# Nanobody design against an archaeal indole-3-glycerol-phosphate synthase

The binder covers a patch built from two helices and a nearby loop of the target. The patch is mixed: greasy and aromatic side chains sit beside acidic ones, a lysine and exposed loop backbone. The target is indole-3-glycerol-phosphate synthase from Nitrososphaerota, an enzyme of tryptophan biosynthesis; the sequence may be one domain of it. The binder is a nanobody, a single antibody domain that makes contact mostly through three loops, CDR1 to CDR3. Nothing described here was made or tested: structures and binding outcomes alike are computed.

Target sequence: MMSKFVRTGLGIKRLVDNSFKAIDEGAYDTTAYSLTHDAISLRKAITLCLHAPLISEVKFSSPSQGRIRSKTTSSLVEIATTMIKSGAIGLSVLTQPYLFEGSIEYLTAIRKAVSAPLLMKDIIVSTIQIDAGKKAGADCILLIKTIFDQDLAEESMEKLAEYATNKGLQVLVEVHTEQEFGEVLNAKYPLIGINNRNLDNLQVDIATTERLLKNHDKGKSLIISESGIAKPADIQYLRKAGADAFLVGTSIMETGDIGAKVAELYNAL

Starting nanobody: QVQLQESGGGLVQAGGSLRLSCAASGSTVSSGFMTWYRQAPGKQREWVATMLPSGIKLYASSVEGRFTLSRDNAKNTVYLQMNSLKPEDTAVYYCNLLYRGREYWGQGTQVTVSS

Modelled complex:
């Protein structure tokens, strides 16, 4: 059965519409609990890692998977601290409500508990979300190239990336196709995410990372492989293909022992 | 000036209950992050529970199902109801408020659970 998301026929546009809805509903208002926080370098954490540079994702639900883990079985803060203690060099935190069941306040709760780099994993279309991420304690924000190529955001990707950088944040640019990857490499973005999930049919193929890297010189850019990573052999394969770091969510969040799973993946290299 | 005052600690037999209070002045508990920590002798401070500004309640797995957060906005107070207490719950309990970019700490209240 194809995921519920694909059956609705409104893929990336529905996620974008949810960001605008969340902004309108005040989901990104952090005024009462703003932090002063000097950003921690995700790039440096990746390059200094002695084993697999693992970005562990705190994700309770997704459009492709539905509910992955009930919040009533373990707390967000304990999950985050366990991931870091077990070897993750950074965390990816879902902040869009609705289909992801995320919230910007989760960033602050985790920031208070860990000293590791935090990626705001959201569908970013506005400086409002970037400001919220900064104030909530994020170190890095996500920009999805496809959204900007389809003219679905209120500003160009370049303008939002510059805005984030001027606030001291790092930017992870996510790509899905070889054309997108080539364009982002030519623009010299320091952190590039290759999503192994096809946007059209939501199928996951970890060979996507290899295919995109095969004909390109990544230069000084660090490549983060996303989606479909479940076991040490996947990480070993992706490192050989040229990936520098690994963003892993579902396979960690589905397990009964999060710490053991994170340690297993961390020790793959 | 924000100030936090914990109360409700004491000595209790295993299986018993206590209710801790954290009363705030100079702030609004419903607008910030209210967190309970505990620290046993010779151990590092441990996270126990957090009430998010949204009212979502998060618990450490060691206390989930036994401890319950609540708040009374009229009294500007957050409560930690602690049921089915165990000797390993023995610690000084601290409340913490993150409000408008600053963290505030109470002085702590002792909880001792005898077997």
């Amino acid at each position: 059965m194809m995921s519920k998301f694909v059956r609705t026929g409104l893929g990336i546009k529905r996620l974008v519409d949810n960001s605008f809805k969340a902004i309108d509903e005040g989901a990104y208002d952090t005024t009462a609990y703003s932090l002063t926080h000097d950003a921690i370098s995700l790039r440096k954490a990746i390059t200094l890692c002695l084993h697999a540079p693992l970005i562990s994702e705190v994700k309770f639900s997704s459009p492709s998977q539905g509910r992955i883990r009930s919040k009533t079985t373990s707390s967000l803060v304990e999950i985050a601290t366990t991931m870091i203690k077990s070897g993750a060099i950074g965390l990816s935190v879902l902040t869009q409500p609705y289909l992801f069941e995320g919230s910007i306040e989760y960033l602050t709760a985790i920031r208070k508990a860990v000293s590791a780099p935090l990626l705001m994993k959201d569908i970013i279309v506005s400086t409002i979300q970037i400001d919220a991420g900064k104030k909530a304690g994020a170190d890095c924000i996500l920009l999805i190239k496809t959204i900007f190529d389809q003219d679905l955001a209120e500003e160009s990707m370049e303008k939002l990336a510059e805005y984030a950088t001027n606030k001291g944040l790092q930017v992870l640019v996510e790509v899905h196709t070889e054309q997108e990857f080539g364009e982002v490499l030519n623009a010299k973005y320091p952190l590039i995410g290759i999503n192994n999930r096809n946007l059209d049919n939501l199928q996951v193929d970890i060979a996507t990372t290899e295919r995109l890297l095969k004909n390109h010189d990544k230069g000084k850019s660090l490549i983060i492989s996303e989606s479909g990573i479940a076991k040490p052999a996947d990480i070993q394969y992706l490192r050989k293909a040229g990936a520098d770091a690994f963003l892993v969510g579902t396979s960690i969040m589905e397990t009964g022992d999060i710490g053991a799973k994170v340690a297993e993946l961390y020790n793959a290299l | 000036q924000v100030q936090l005052q914990e109360s409700g600690g004491g000595l209790v037999q295993a299986g018993g209950s206590l209710r801790l209070s954290c009363a705030a002045s100079g702030s609004t508990v419903s607008s910030g992050f209210m967190t309970w920590y505990r620290q046993a002798p010779g151990k590092q401070r441990e996270w126990v529970a957090t009430m998010l500004p949204s009212g979502i309640k998060l618990y450490a797995s060691s206390v989930e199902g036994r401890f319950t957060l609540s708040r009374d906005n009229a009294k500007n107070t957050v409560y930690l109801q602690m049921n089915s207490l165990k000797p390993e719950d023995t610690a000084v309990y601290y409340c913490n408020l993150l409000y408008r970019g600053r963290e505030y700490w109470g002085q702590g209240t002792q909880v001792t659970v005898s077997s």

Both chains are numbered sequentially as shown, not by an antibody scheme.

In the starting model, F33 in the binder's CDR1 lay against target Y33, E105, T108 and A109. From CDR2, L52 covered target E105 and Y106, L58 covered L76, and S54 hydrogen-bonded to E105. In CDR3, L98 rested on target L35 and K112, N96 hydrogen-bonded to K112, and E103 formed a salt bridge with the same lysine. The backbones of binder R100 and G101 paired with those of target A32 and S34.

Each step below mutated the working design, meaning the best design so far.

## Step 1: L52F, K57T

With the CDR2 mutations L52F and K57T, the nanobody was predicted to bind far more weakly, so the working design stayed as it was. L52 had been covering target E105 and Y106, while K57 had no lasting contact to lose. The model could not place the variant reliably, so its new contacts are unknown. The larger phenylalanine ring may have fitted poorly beside its neighbors, but the pair was not separated.

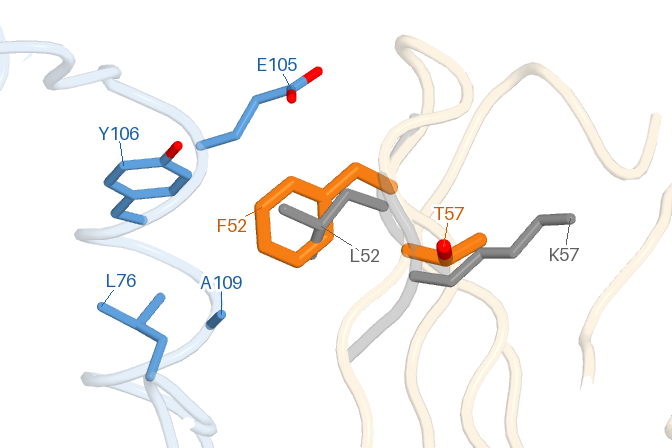
Close-up of L52F and K57T, with the old side chains in gray, the new ones in orange and target residues L76, E105, Y106 and A109 in blue. Only one of the repeated predictions is pictured each time, with dashes for its possible hydrogen bonds; the text goes by what most predictions agree on, which may be fewer bonds.

## Step 2: K57T, L98N

K57T with L98N came out far behind in the prediction, and the working design was kept. L98, in CDR3, had rested on target L35 and the side chain of K112. Asparagine is polar and smaller, so it probably gave up greasy contact with L35. No dependable pose emerged to show whether it found a polar partner instead.

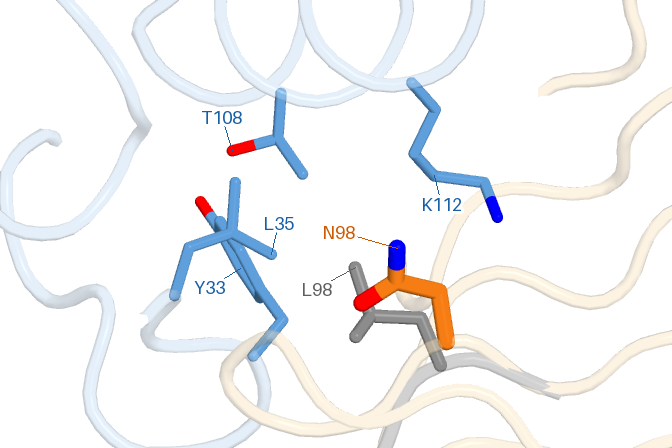
L98N laid onto the earlier design's pose, near target Y33, L35, T108 and K112.

## Step 3: S31L, I56N, L58F

The combination of S31L, I56N and L58F was predicted to bind much more weakly and was not adopted. S31 in CDR1 had only grazed target A32 and Y33, and I56 in CDR2 had made similarly light contact with E105 and Y106. L58 had the firmer role, against L76. The variant's placement was uncertain, and three simultaneous mutations leave the cause open.

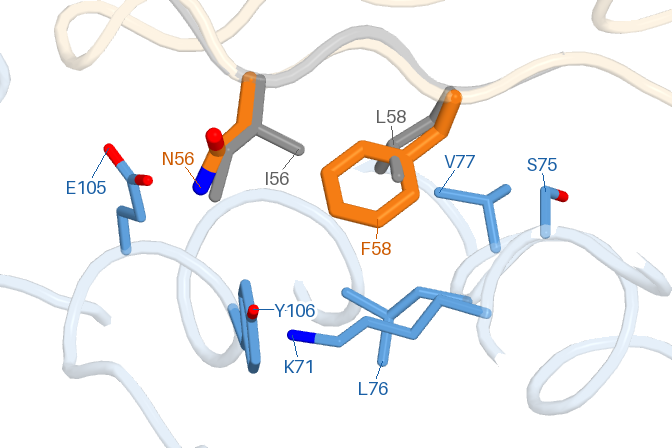
L58F and I56N laid onto the earlier design's pose, near target K71, S75, L76, V77, E105 and Y106.

## Step 4: L52F, L98N

For L52F plus L98N, predicted binding was far weaker; the working design did not change. The two mutations altered separate greasy contacts: L52 with target E105 and Y106, and L98 with L35 and K112. One added bulk and the other polarity, either of which could have disturbed the fit. The model gave no trustworthy arrangement from which to choose between them.

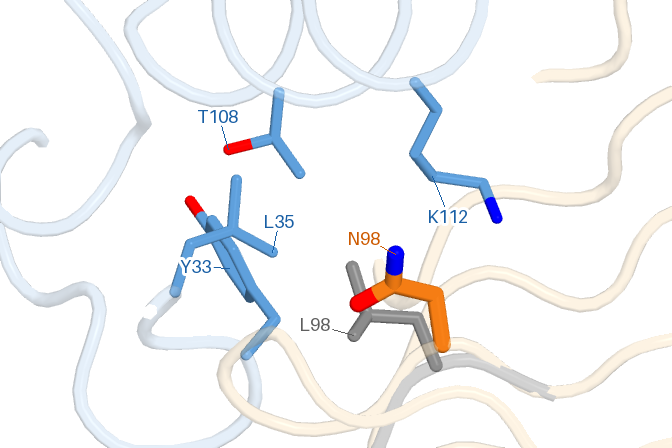
L98N laid onto the earlier design's pose, with target Y33, L35, T108 and K112.

## Step 5: F33R, L98I

F33R and L98I together fell far behind in the prediction, leaving the working design in place. F33 had been a broad aromatic contact in CDR1, touching target Y33, E105, T108 and A109. Arginine could in principle attract the acidic E105, but its charge suits the greasy part of this patch poorly, a likely cost. L98I was a milder change, greasy for greasy, and its share is unknown because the pose was unreliable.

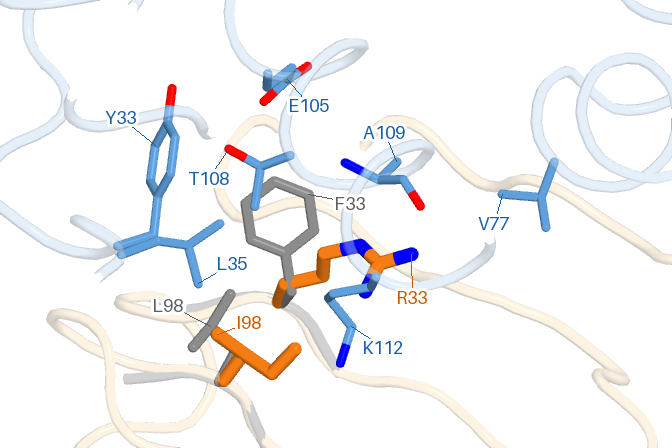
F33R and L98I laid onto the earlier design's pose, near target Y33, L35, V77, E105, T108, A109 and K112.

## Step 6: L52F, L58F

Two phenylalanines in CDR2, L52F and L58F, gave weaker predicted binding, though the drop was smaller than in the steps above. The working design still carried leucine at both positions. L52 had covered target E105 and Y106, and L58 had covered L76. Both replacements were larger, and with F33 still present the region may have been crowded. The model did not settle on a clear pose.

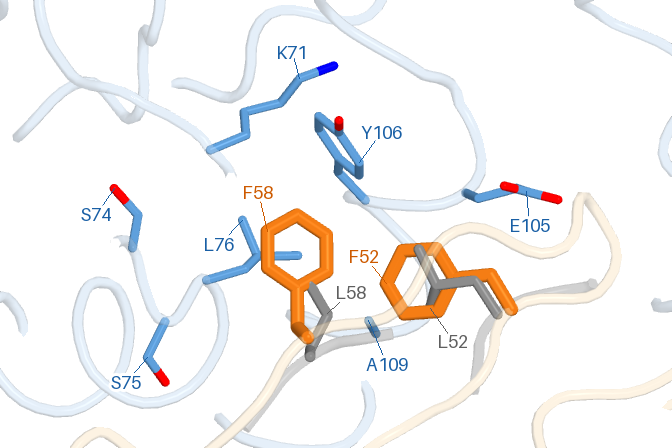
Close-up of L58F and L52F, with target K71, S74, S75, L76, E105, Y106 and A109.

## Step 7: F33L, L52F, L58F

F33L, L52F and L58F were predicted to bind more tightly as a set, and the triple mutant became the working design. The binder shifted on the target. F52 now lay against target Y33, E105 and T108, while F58 reached T73, L76, V77, Y106 and A109. L33 kept only Y33 from the old F33 contacts.

In the framework, Y37 gained a hydrogen bond to K112 and W47 moved onto K112 and A113, while backbone hydrogen bonds from S54 to E105 and S61 to E78 were lost. Only F33L separates this set from the preceding pair, so it made the difference in that setting, perhaps because the smaller leucine left room for the two rings.

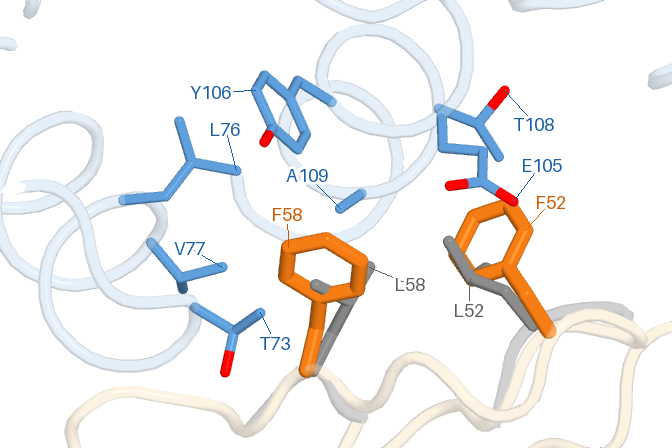
L58F and L52F with the old binder laid onto the new pose, near target T73, L76, V77, E105, Y106, T108 and A109.

## Step 8: S31L, L98N

S31L with L98N came out ahead in the prediction, and both mutations were carried forward. In the shifted pose, L98 had touched target Y33, S34 and L35. N98 kept L35 and added a hydrogen bond to K112, a sensible match between polar groups. L31 still made only light contact with A32 and Y33.

Binder L33 also gained T108 and K112, and T35 gained K112, whereas Y37 lost its hydrogen bond to that lysine and T50 moved off it. The gain belongs to the pair, since neither mutation was modelled alone.

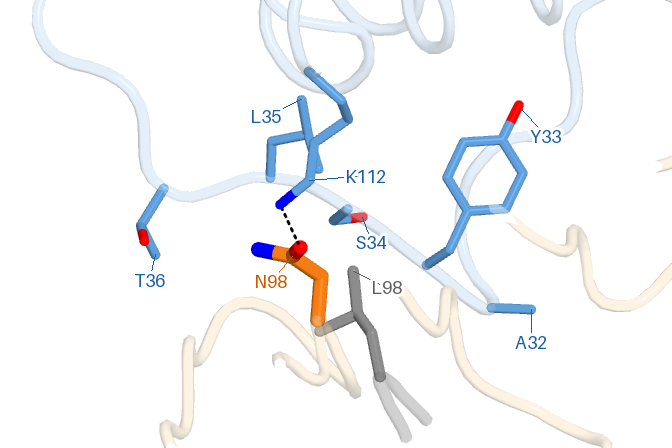
Close-up of L98N, with target A32, Y33, S34, L35, T36 and K112.

## Step 9: F52P, I56V, E103M

Predicted binding was far weaker with F52P, I56V and E103M, so none was kept. F52 had been spread over target Y33, E105, T108 and A109; proline has no aromatic ring with which to replace that contact, a probable loss. I56 had brushed E105, and E103 had only light contact with T36 and K112. The pose was too uncertain to divide the blame.

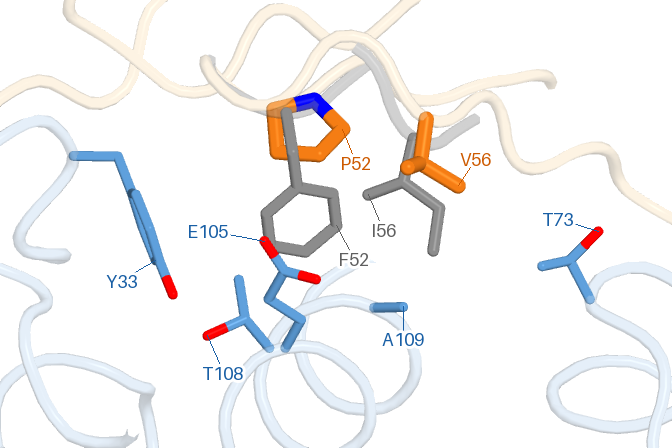
F52P and I56V laid onto the earlier design's pose, near target Y33, T73, E105, T108 and A109.

## Step 10: Y59R, R100K

The pair Y59R and R100K was predicted to bind more tightly, and the working design took up both. Y59 had no lasting target contact, and R59 did little more than graze S74. R100 had lightly touched T31 and A32; with K100, a backbone-to-backbone hydrogen bond to A32 appeared. Elsewhere, E64 lost its hydrogen bond to S74. R100K kept the positive charge, so charge alone does not explain the gain, and the two mutations were not separated.

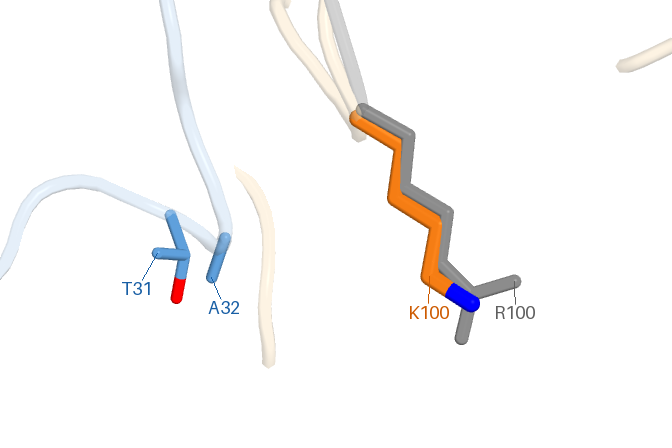
Close-up of R100K, with target T31 and A32.

## Step 11: F52L, N98F

F52L and N98F together were predicted to bind far more weakly, and the working design was retained. F52L restored the starting residue, giving up the ring that lay against target Y33, E105, T108 and A109. N98F removed the side chain that touched L35 and hydrogen-bonded to K112. Phenylalanine cannot make that side-chain hydrogen bond, which may have contributed, but no reliable pose was available.

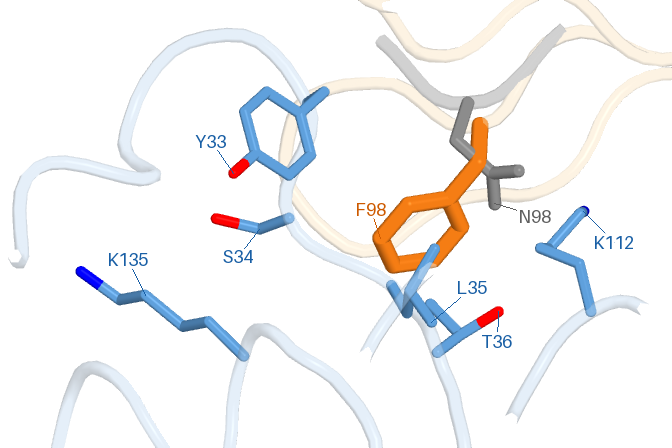
N98F laid onto the earlier design's pose, near target Y33, S34, L35, T36, K112 and K135.

## Step 12: L33Q, I56F, N96Y

L33Q, I56F and N96Y ended far behind in the prediction as a group, and the working design was unchanged. L33 had covered target Y33, T108 and K112, I56 had rested on T73, and N96 had hydrogen-bonded to K112. Glutamine is polar where leucine had been greasy, one plausible source of loss. With three positions altered and the placement unclear, the result cannot be assigned.

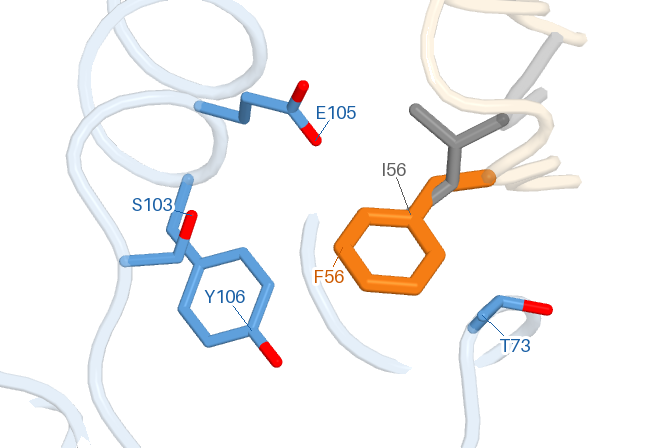
Close-up of I56F, with target T73, S103, E105 and Y106.

## Step 13: L31Y, I56N, Y99V

L31Y, I56N and Y99V gave stronger predicted binding together, and all three entered the working design. N56 exchanged the greasy contact with T73 for a hydrogen bond to E105, a good match for its polar side chain. Y31 and V99 each made only slight contact with A32.

Around them, the N98 side chain gained a hydrogen bond to the backbone of S34. Y37 now hydrogen-bonded to the K112 side chain rather than its backbone, and L33 moved off that lysine. The new bond at N56 may have helped, but the mutations were modelled only as a set.

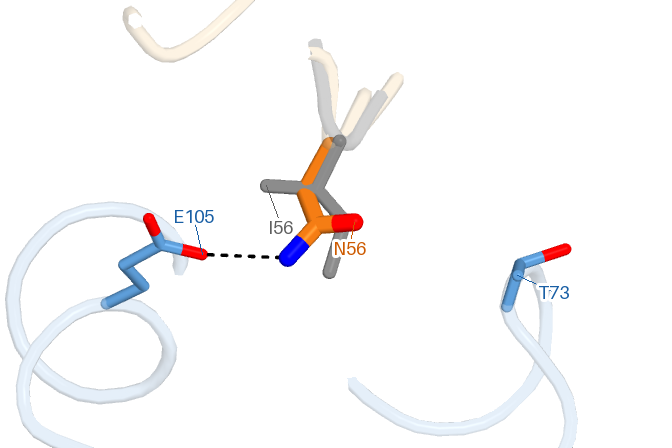
Close-up of I56N, with target T73 and E105.

## Step 14: F52Y, G101S

F52Y with G101S was predicted to bind far more weakly, and neither was adopted. Y52 kept the contacts of F52 with target Y33, E105 and T108, and its side chain added hydrogen bonds to the backbone of E105 and A109. S101 lightly touched S34 and T36, where G101 had grazed Y33 and S34. F58 even gained T73. These contacts do not explain the drop.

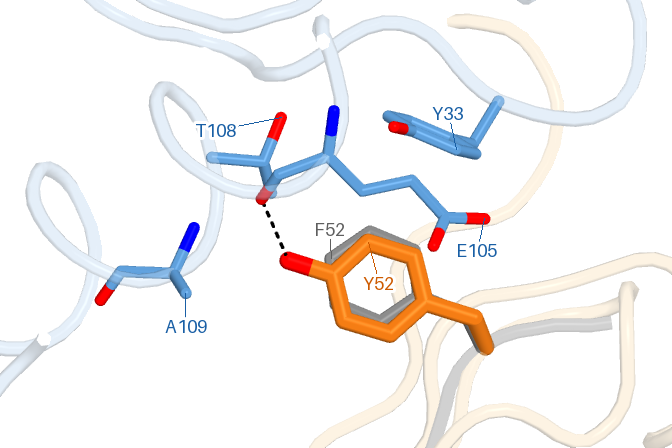
Close-up of F52Y, with target Y33, E105, T108 and A109.

## The best design

The design from step 13 remained the best, and it is predicted to bind far more tightly than the starting nanobody.

Best nanobody: QVQLQESGGGLVQAGGSLRLSCAASGSTVSYGLMTWYRQAPGKQREWVATMFPSGNKFRASSVEGRFTLSRDNAKNTVYLQMNSLKPEDTAVYYCNLNVKGREYWGQGTQVTVSS

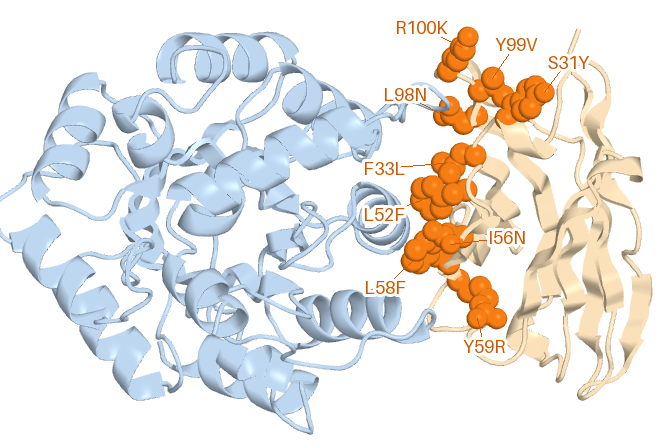
The whole complex, with the target in pale blue, the binder in pale orange and the side chains that differ from the start as orange spheres.

## What this target wants from a binder

The predictions favor a greasy center with polar contacts around it. Binder positions 33, 52 and 58 carry that center. Leucine at 33 sits against target Y33 and appears to accommodate phenylalanines at 52 and 58; with F33 still in place, the same two phenylalanines did worse. F52 covers Y33, E105 and T108, while F58 covers L76, V77, Y106 and A109. Arginine or glutamine at 33, and proline, leucine or tyrosine at 52, all appeared in losing sets. They are best avoided in this setting, though none was modelled alone.

Around the center, polar side chains suit E105, K112 and the loop backbone. S54 and N56 hydrogen-bond to E105, Y37 to K112, and N98 to the backbone of S34. Context matters: asparagine at 56 and at 98 lost in early sets but was part of winning ones after the binder had shifted. Phenylalanine at either position came only in losing sets.

Lysine at 100 is worth keeping for the backbone pairing seen there with A32, and glycine at 101 is the safer choice, though serine was tried only alongside F52Y. Position 31 touches the target lightly whether it is serine, leucine or tyrosine, so it is a weaker place to seek gains. The broader lesson is to judge large side chains together with their neighbors, and not to take an added hydrogen bond as proof of a better design.